The target was the single-stranded DNA-binding protein of Duodenibacillus massiliensis.

Target sequence: MSYQKVILVGQVVHTPQYRKGGDGVIQATRLQLLTEYPMRNGEVERNYHTVLAYGNLADIAQQGIHKGNQVHAEGRLRTRRYKGRDGVERWATEVIADMLDFRGEIDVTEGRSEGSQEAS

Starting minibinder sequence: GVTFERRGGRTLTVRATRRDDRVRVDVRLRDARGRVTEARSETVRLDRDRASPPTRAELRVDGMTLTIFFAREGDRVKVYWLIVRQ

Folding the sequences together gives this model.
């Protein structure tokens, strides 16, 4: 049995990309997250992570996440192999999300009607 | 509230209503004709000012778990985070 878990909190640095299936439905949404780690010498280590959302998350992610958003993502690592233009095989490491957070604005409505209509 | 469009013309709506020190969260999934096909609600007690952990509601709908966090500013509940987990 194997296990691995990734937790990222970072900023979306590009407009999220998406892929539609043959039925026109969003099947995958791709995010690029930036994480920063302050170094003891005063410099900042910057890391860029590819995060993919499939299934139930894909259409919600496409609708709810935009460039500049702070996102908390959790998921599993996936490595894939590809050839560059020079014919050399390379490896990419991606995060397959099973959880995403979204900053949103839900105004909380006051429910003040005692003995009258139910709110919501 | 917030609304997400889902495949097949379905919609997912999240709403919150406050009464005194409590918040009721309602999550509804509607089909393309507007009929409610899933409905979930949870009522949570608001903490006075700051929370550790934050005030939250958690509901499962449309194959996902939605967790909503609320921030309190005096008499107002103003800021939330929505977590979606499949």

All structures and outcomes described here were predicted by computation, and none was measured in an experiment.

## Variant 1: G1N

The substitution G1N brought a predicted loss against the starting design. The binder's N-terminal glycine had only grazed target I106, yet with asparagine there the complex could not be modelled reliably. So slight a contact did not explain the loss, and the starting sequence remained the working design.

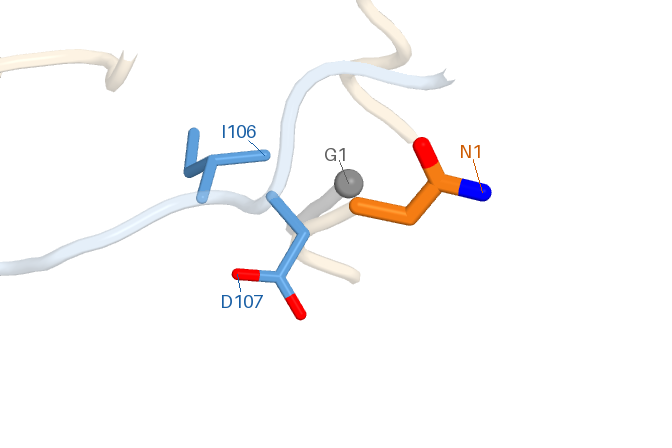
G1N beside target I106 and D107, with the old residue in gray, the new one in orange and target residues in blue. Each close-up shows one of several predicted models, with close polar atoms joined by dashes; some don't hold up in repeat predictions, and the text doesn't count them.

## Variant 2: G63L

G63L also produced a predicted loss and was set aside. Leucine, like glycine, barely reached target N56 from this binder loop, although the contacts of binder R6 and R7 shifted. Glycine allows backbone angles that are unfavorable for leucine, so the substitution may have strained the loop without adding useful packing.

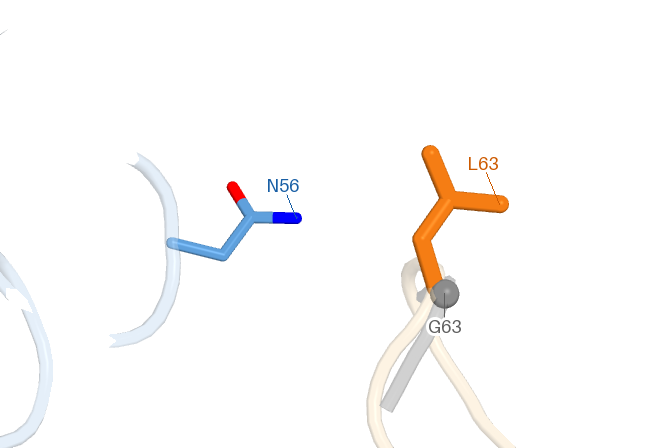
G63L next to target N56.

## Variant 3: E5N, L82Y and V84S

Together, E5N, L82Y and V84S caused a large predicted loss and were not kept. Binder V84 had rested against the hydrophobic target residues L57, I60 and F102, while the backbones of binder E5, L82 and V84 hydrogen-bonded to target Q63, F102 and L100, respectively. No dependable bound arrangement emerged for the variant. A small polar serine plausibly suited the hydrophobic patch poorly, but its effect was not separated from the others.

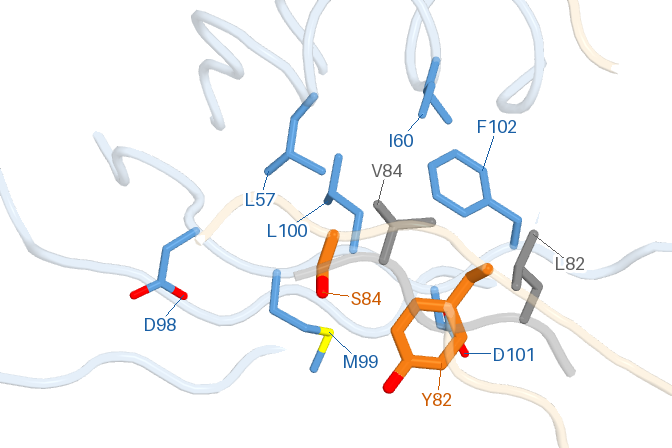
V84S and L82Y, overlaid on the working design's pose, with target L57, I60 and D98 through F102.

## Variant 4: I83R

A large predicted gain followed from I83R. In the binder's last strand, isoleucine had lain against target M99 and D101, offering the aspartate no polar partner. Arginine kept both contacts and added a salt bridge to D101, while binder W81 gained packing against target F102. Arginine probably fitted because its aliphatic stem could cover the methionine while its charged tip met the carboxylate. This variant became the working design.

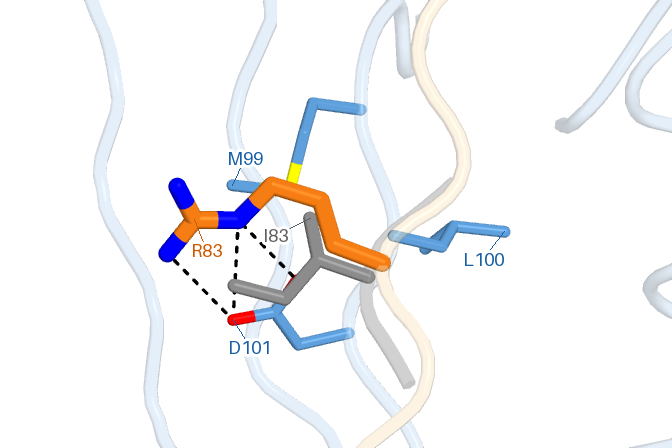
I83R across from target M99, L100 and D101.

## Variant 5: E5N, K78L and W81Y

Combining E5N, K78L and W81Y left the prediction essentially unchanged. Binder N5 preserved the backbone hydrogen bond to target Q63, and L78 gave up only a marginal contact with target V108. Binder W81 had spread over target Q70, D101, F102 and R103, whereas tyrosine covered only R103. New packing between binder R19 and target S113 may have offset this. None of the substitutions was retained.

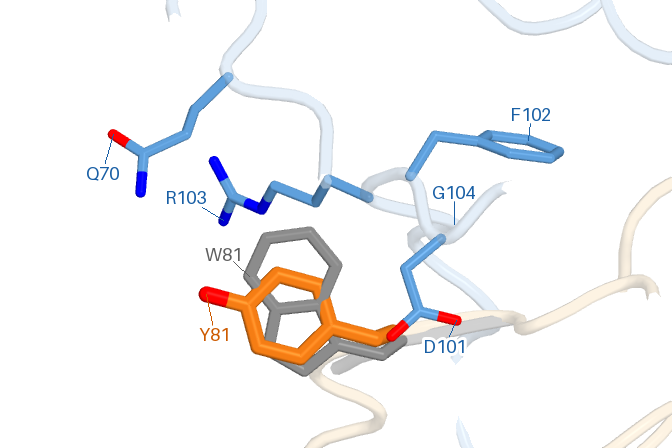
W81Y with target Q70 and D101 through G104.

## Variant 6: F4E, A16Y and R83D

The variant carrying F4E, A16Y and R83D suffered a large predicted loss and was dropped. Binder F4 had packed against target I60, Q63 and F102, binder A16 had sat against target V108, and binder R83 had paired with target D101. The altered binder could not be placed with confidence. Charge on a largely hydrophobic surface, crowding at position 16 and repulsion between aspartates were all plausible causes.

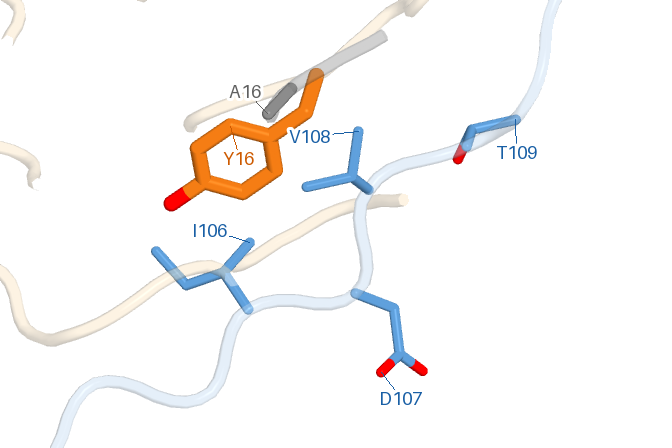
A16Y, superimposed on the working design's pose, with target I106 through T109.

## Variant 7: R7E

R7E made no appreciable difference to the prediction and was not adopted. In the binder's first strand, arginine had leaned on target V25. Glutamate instead hydrogen-bonded to target Q27 and, through its backbone, to target D59, while binder R6 shifted its packing from target I60 to N56. The two arrangements appeared to be of similar value.

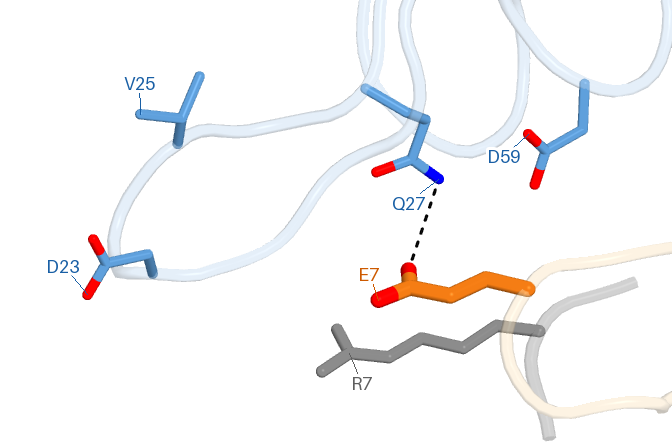
R7E among target D23, V25, Q27 and D59.

## Variant 8: V84I

Neither gain nor loss was predicted for V84I. Isoleucine reproduced valine's packing against target L57, I60 and F102 and its backbone hydrogen bond with target L100. Both residues are hydrophobic, β-branched and well suited to strands, and the extra carbon apparently added little. Valine stayed.

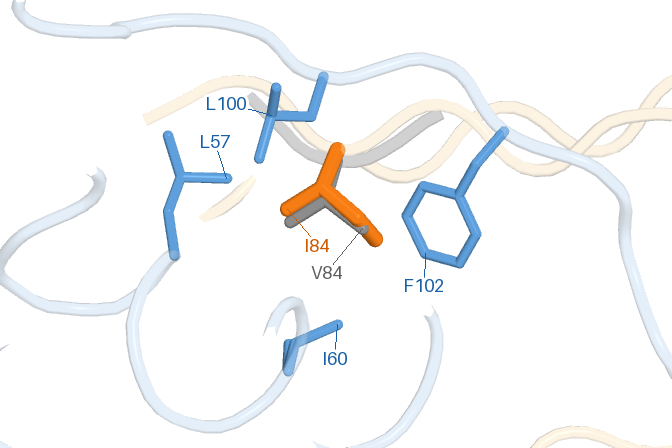
V84I against target L57, I60, L100 and F102.

## Variant 9: R85E

The charge reversal R85E was predicted to be neutral in effect and was not carried forward. Binder R85 had formed salt bridges with target E74 and D98 but also lay near the positive target K5. Glutamate kept only the packing against target M99. Relief of the repulsion may have balanced the lost attractions.

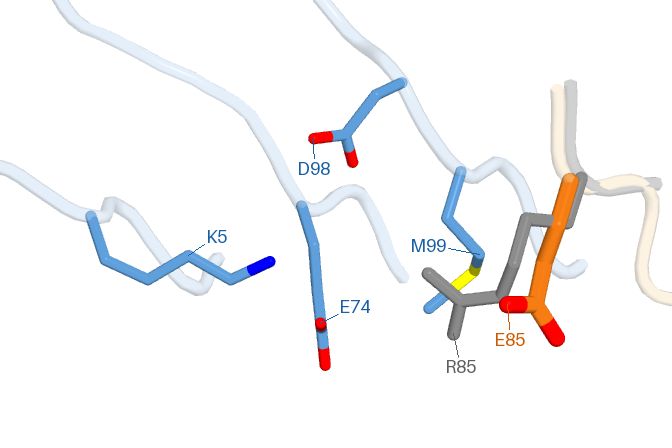
R85E with target K5, E74, D98 and M99.

## Variant 10: V2A

With V2A, the prediction held level and the working design stood. Alanine still packed against target I106 from the start of the binder's first strand, suggesting that a methyl group sufficed for this contact.

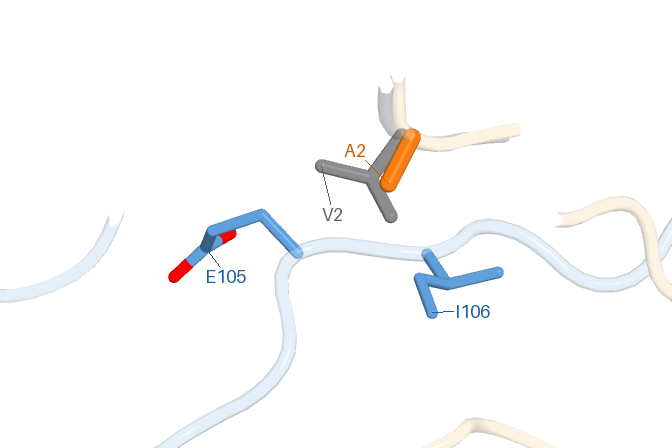
V2A beside target E105 and I106.

## Variant 11: G1I, R7Y and T17Q

A large predicted loss accompanied G1I, R7Y and T17Q, and the set was discarded. Binder I1, like glycine, only brushed target I106 and D107, and binder Y7 inherited the contact with target V25. In the binder's second strand, Q17 settled against target G111, where threonine had skimmed V108, T109 and G111. These modest changes did not account for the size of the loss.

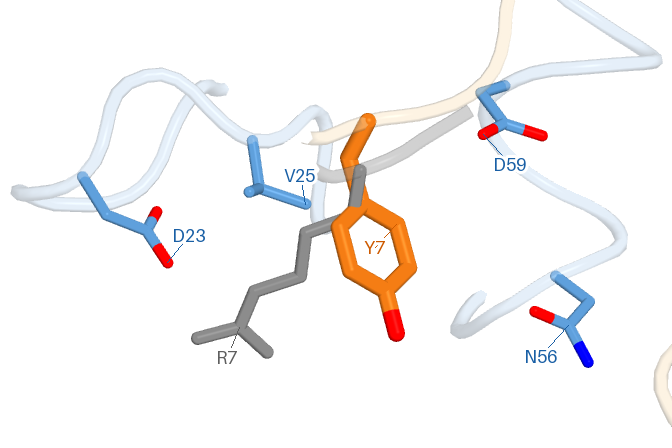
R7Y in the combined variant, with target D23, V25, N56 and D59.

## Variant 12: R7Y

On its own, R7Y yielded no clear predicted change and was not kept. Tyrosine lay against target V25 as arginine had. The preceding loss therefore probably involved G1I, T17Q or an interaction among the substitutions.

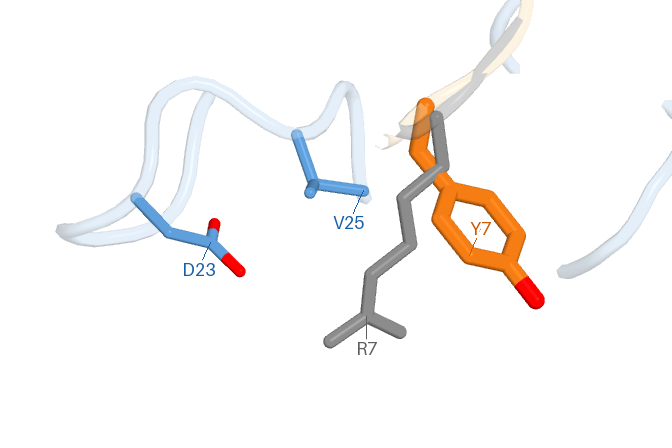
R7Y alone, near target D23 and V25.

## Variant 13: Y80D

Y80D delivered a predicted gain. In the working design, this tyrosine in the last strand had made only glancing contact with target R103 and G104. Aspartate formed a salt bridge and a backbone hydrogen bond with R103, apparently replacing an underused ring with a complementary charge. Y80D joined I83R in the working design.

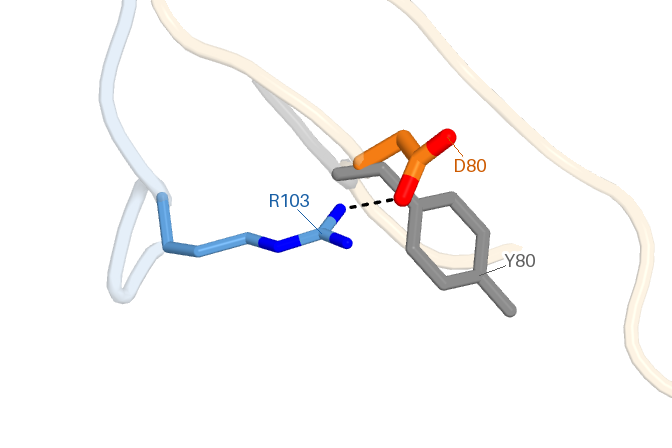
Y80D facing target R103.

## Variant 14: R6L

The prediction scarcely moved with R6L, and the working design was unchanged. Leucine retained arginine's packing against target I60 but forfeited its hydrogen bonds to N56 and salt bridge with D59. Neighboring binder R7 picked up contacts with target G55 and D59, which may have compensated.

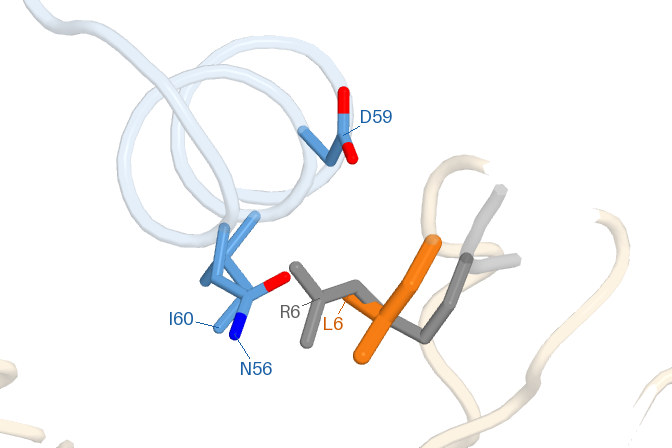
R6L with target N56, D59 and I60.

## Variant 15: R7S

R7S brought no predicted gain or loss and was not taken up. Even the short serine maintained the contact with target V25, implying that neither arginine's length nor its charge was needed there.

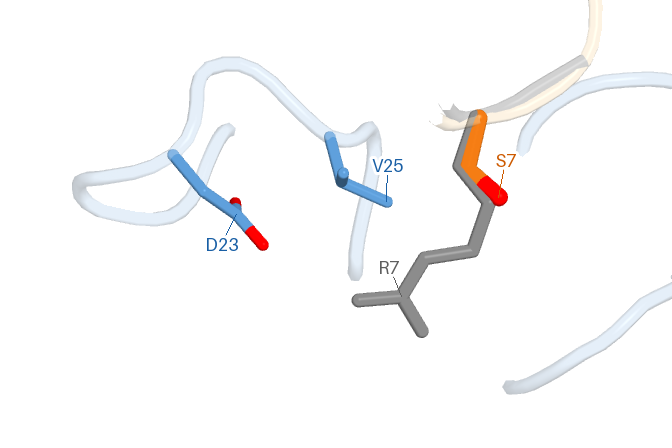
R7S near target D23 and V25.

## Variant 16: A16I

A16I came out about even with the working design in the prediction. In the binder's second strand, isoleucine preserved the packing against target V108 and the backbone hydrogen bond with T109, and also reached I106. Binder G1 and T17 gained contacts, but binder V14 and F70 lost theirs with target I106 and V108, respectively. The added bulk seemed merely to redistribute the packing, and alanine remained.

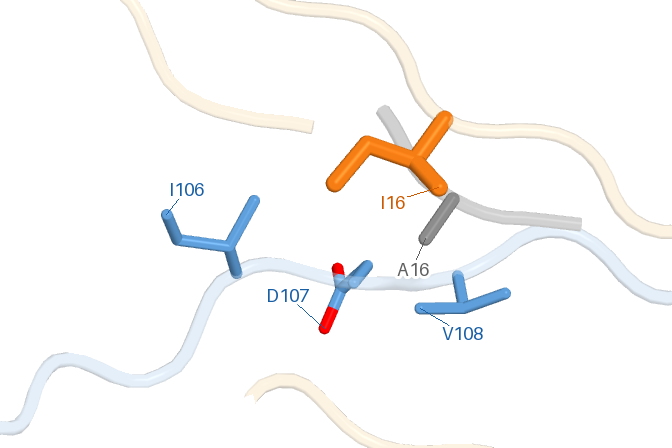
A16I alongside target I106, D107 and V108.

## Variant 17: R6N, R7K and G63A

Little net change was predicted for R6N, R7K and G63A, which were not retained. Binder N6 lost arginine's firm contacts with target N56, D59 and I60, and binder A63 had no stable target partner. Lysine at position 7 traded target V25 for Q27 and a backbone hydrogen bond to D59. Binder R10 and D62 now hydrogen-bonded to target N56, perhaps standing in for R6.

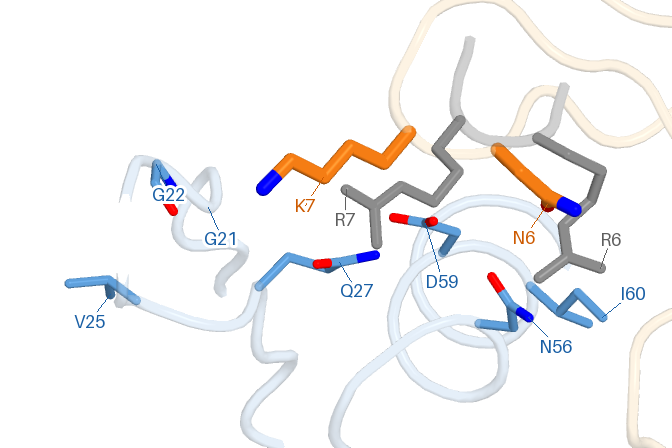
R7K and R6N with nearby target residues, including V25, Q27, N56, D59 and I60.

## Variant 18: F4W, R6L and R7S

F4W, R6L and R7S together gave a predicted gain and entered the working design. Binder W4 kept phenylalanine's packing against target I60 and Q63, though not F102. Binder L6 largely withdrew from the target, while S7 exchanged target V25 for hydrogen bonds to Q27 and D59. Binder R10 and D62 engaged target N56 and binder R76 met target E110, although binder D80 and Q86 each lost a hydrogen bond. Since R6L and R7S had each changed little alone, the gain probably involved the larger ring or the combination, but F4W was never isolated.

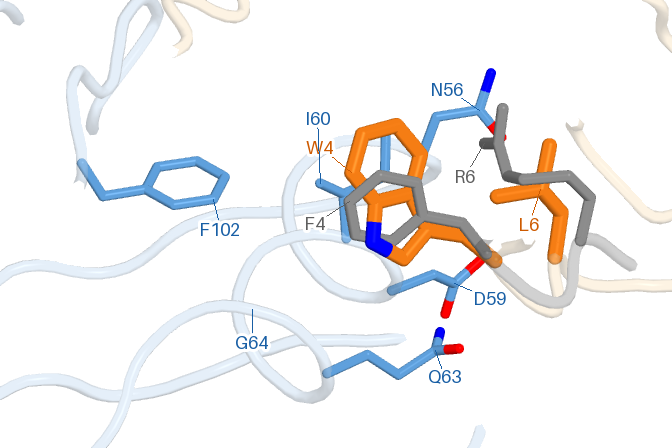
F4W and R6L with target N56, D59, I60, Q63, G64 and F102.

## The resulting design

The best design overall carried F4W, R6L, R7S, Y80D and I83R, and showed a large predicted gain over the start, with a confidently modelled interface.

Final sequence: GVTWELSGGRTLTVRATRRDDRVRVDVRLRDARGRVTEARSETVRLDRDRASPPTRAELRVDGMTLTIFFAREGDRVKVDWLRVRQ

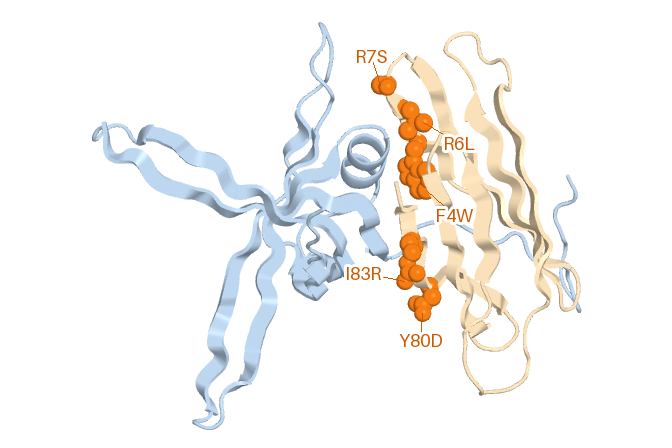
The final complex, with the target in pale blue, the binder in pale orange and side chains that differ from the start as orange spheres.

## What the predictions favored

The modelled interface rested on backbone pairing: binder L82, V84 and Q86 with target F102, L100 and D98, and binder A16 and R18 with the target loop from T109 to G111. Along the binder's last strand, the predictions favored complementary charges, with arginine at 83 opposite target D101 and aspartate at 80 opposite target R103. Binder position 85, amid mixed charges, accepted either sign.

Hydrophobic side chains supported this pairing. Valine or isoleucine at binder position 84 suited target L57, I60 and F102, an aromatic ring at 4 covered target I60 and Q63, and alanine or isoleucine at 16 served for target V108. Binder positions 6 and 7 tolerated varied chemistry.

The predictions argued against asparagine at binder position 1 and leucine at 63, both originally glycine. They also counselled caution over serine at 84, acidic residues at 4 or 83, tyrosine at 16 or 82, isoleucine at 1 and glutamine at 17, although those losses arose only in combinations.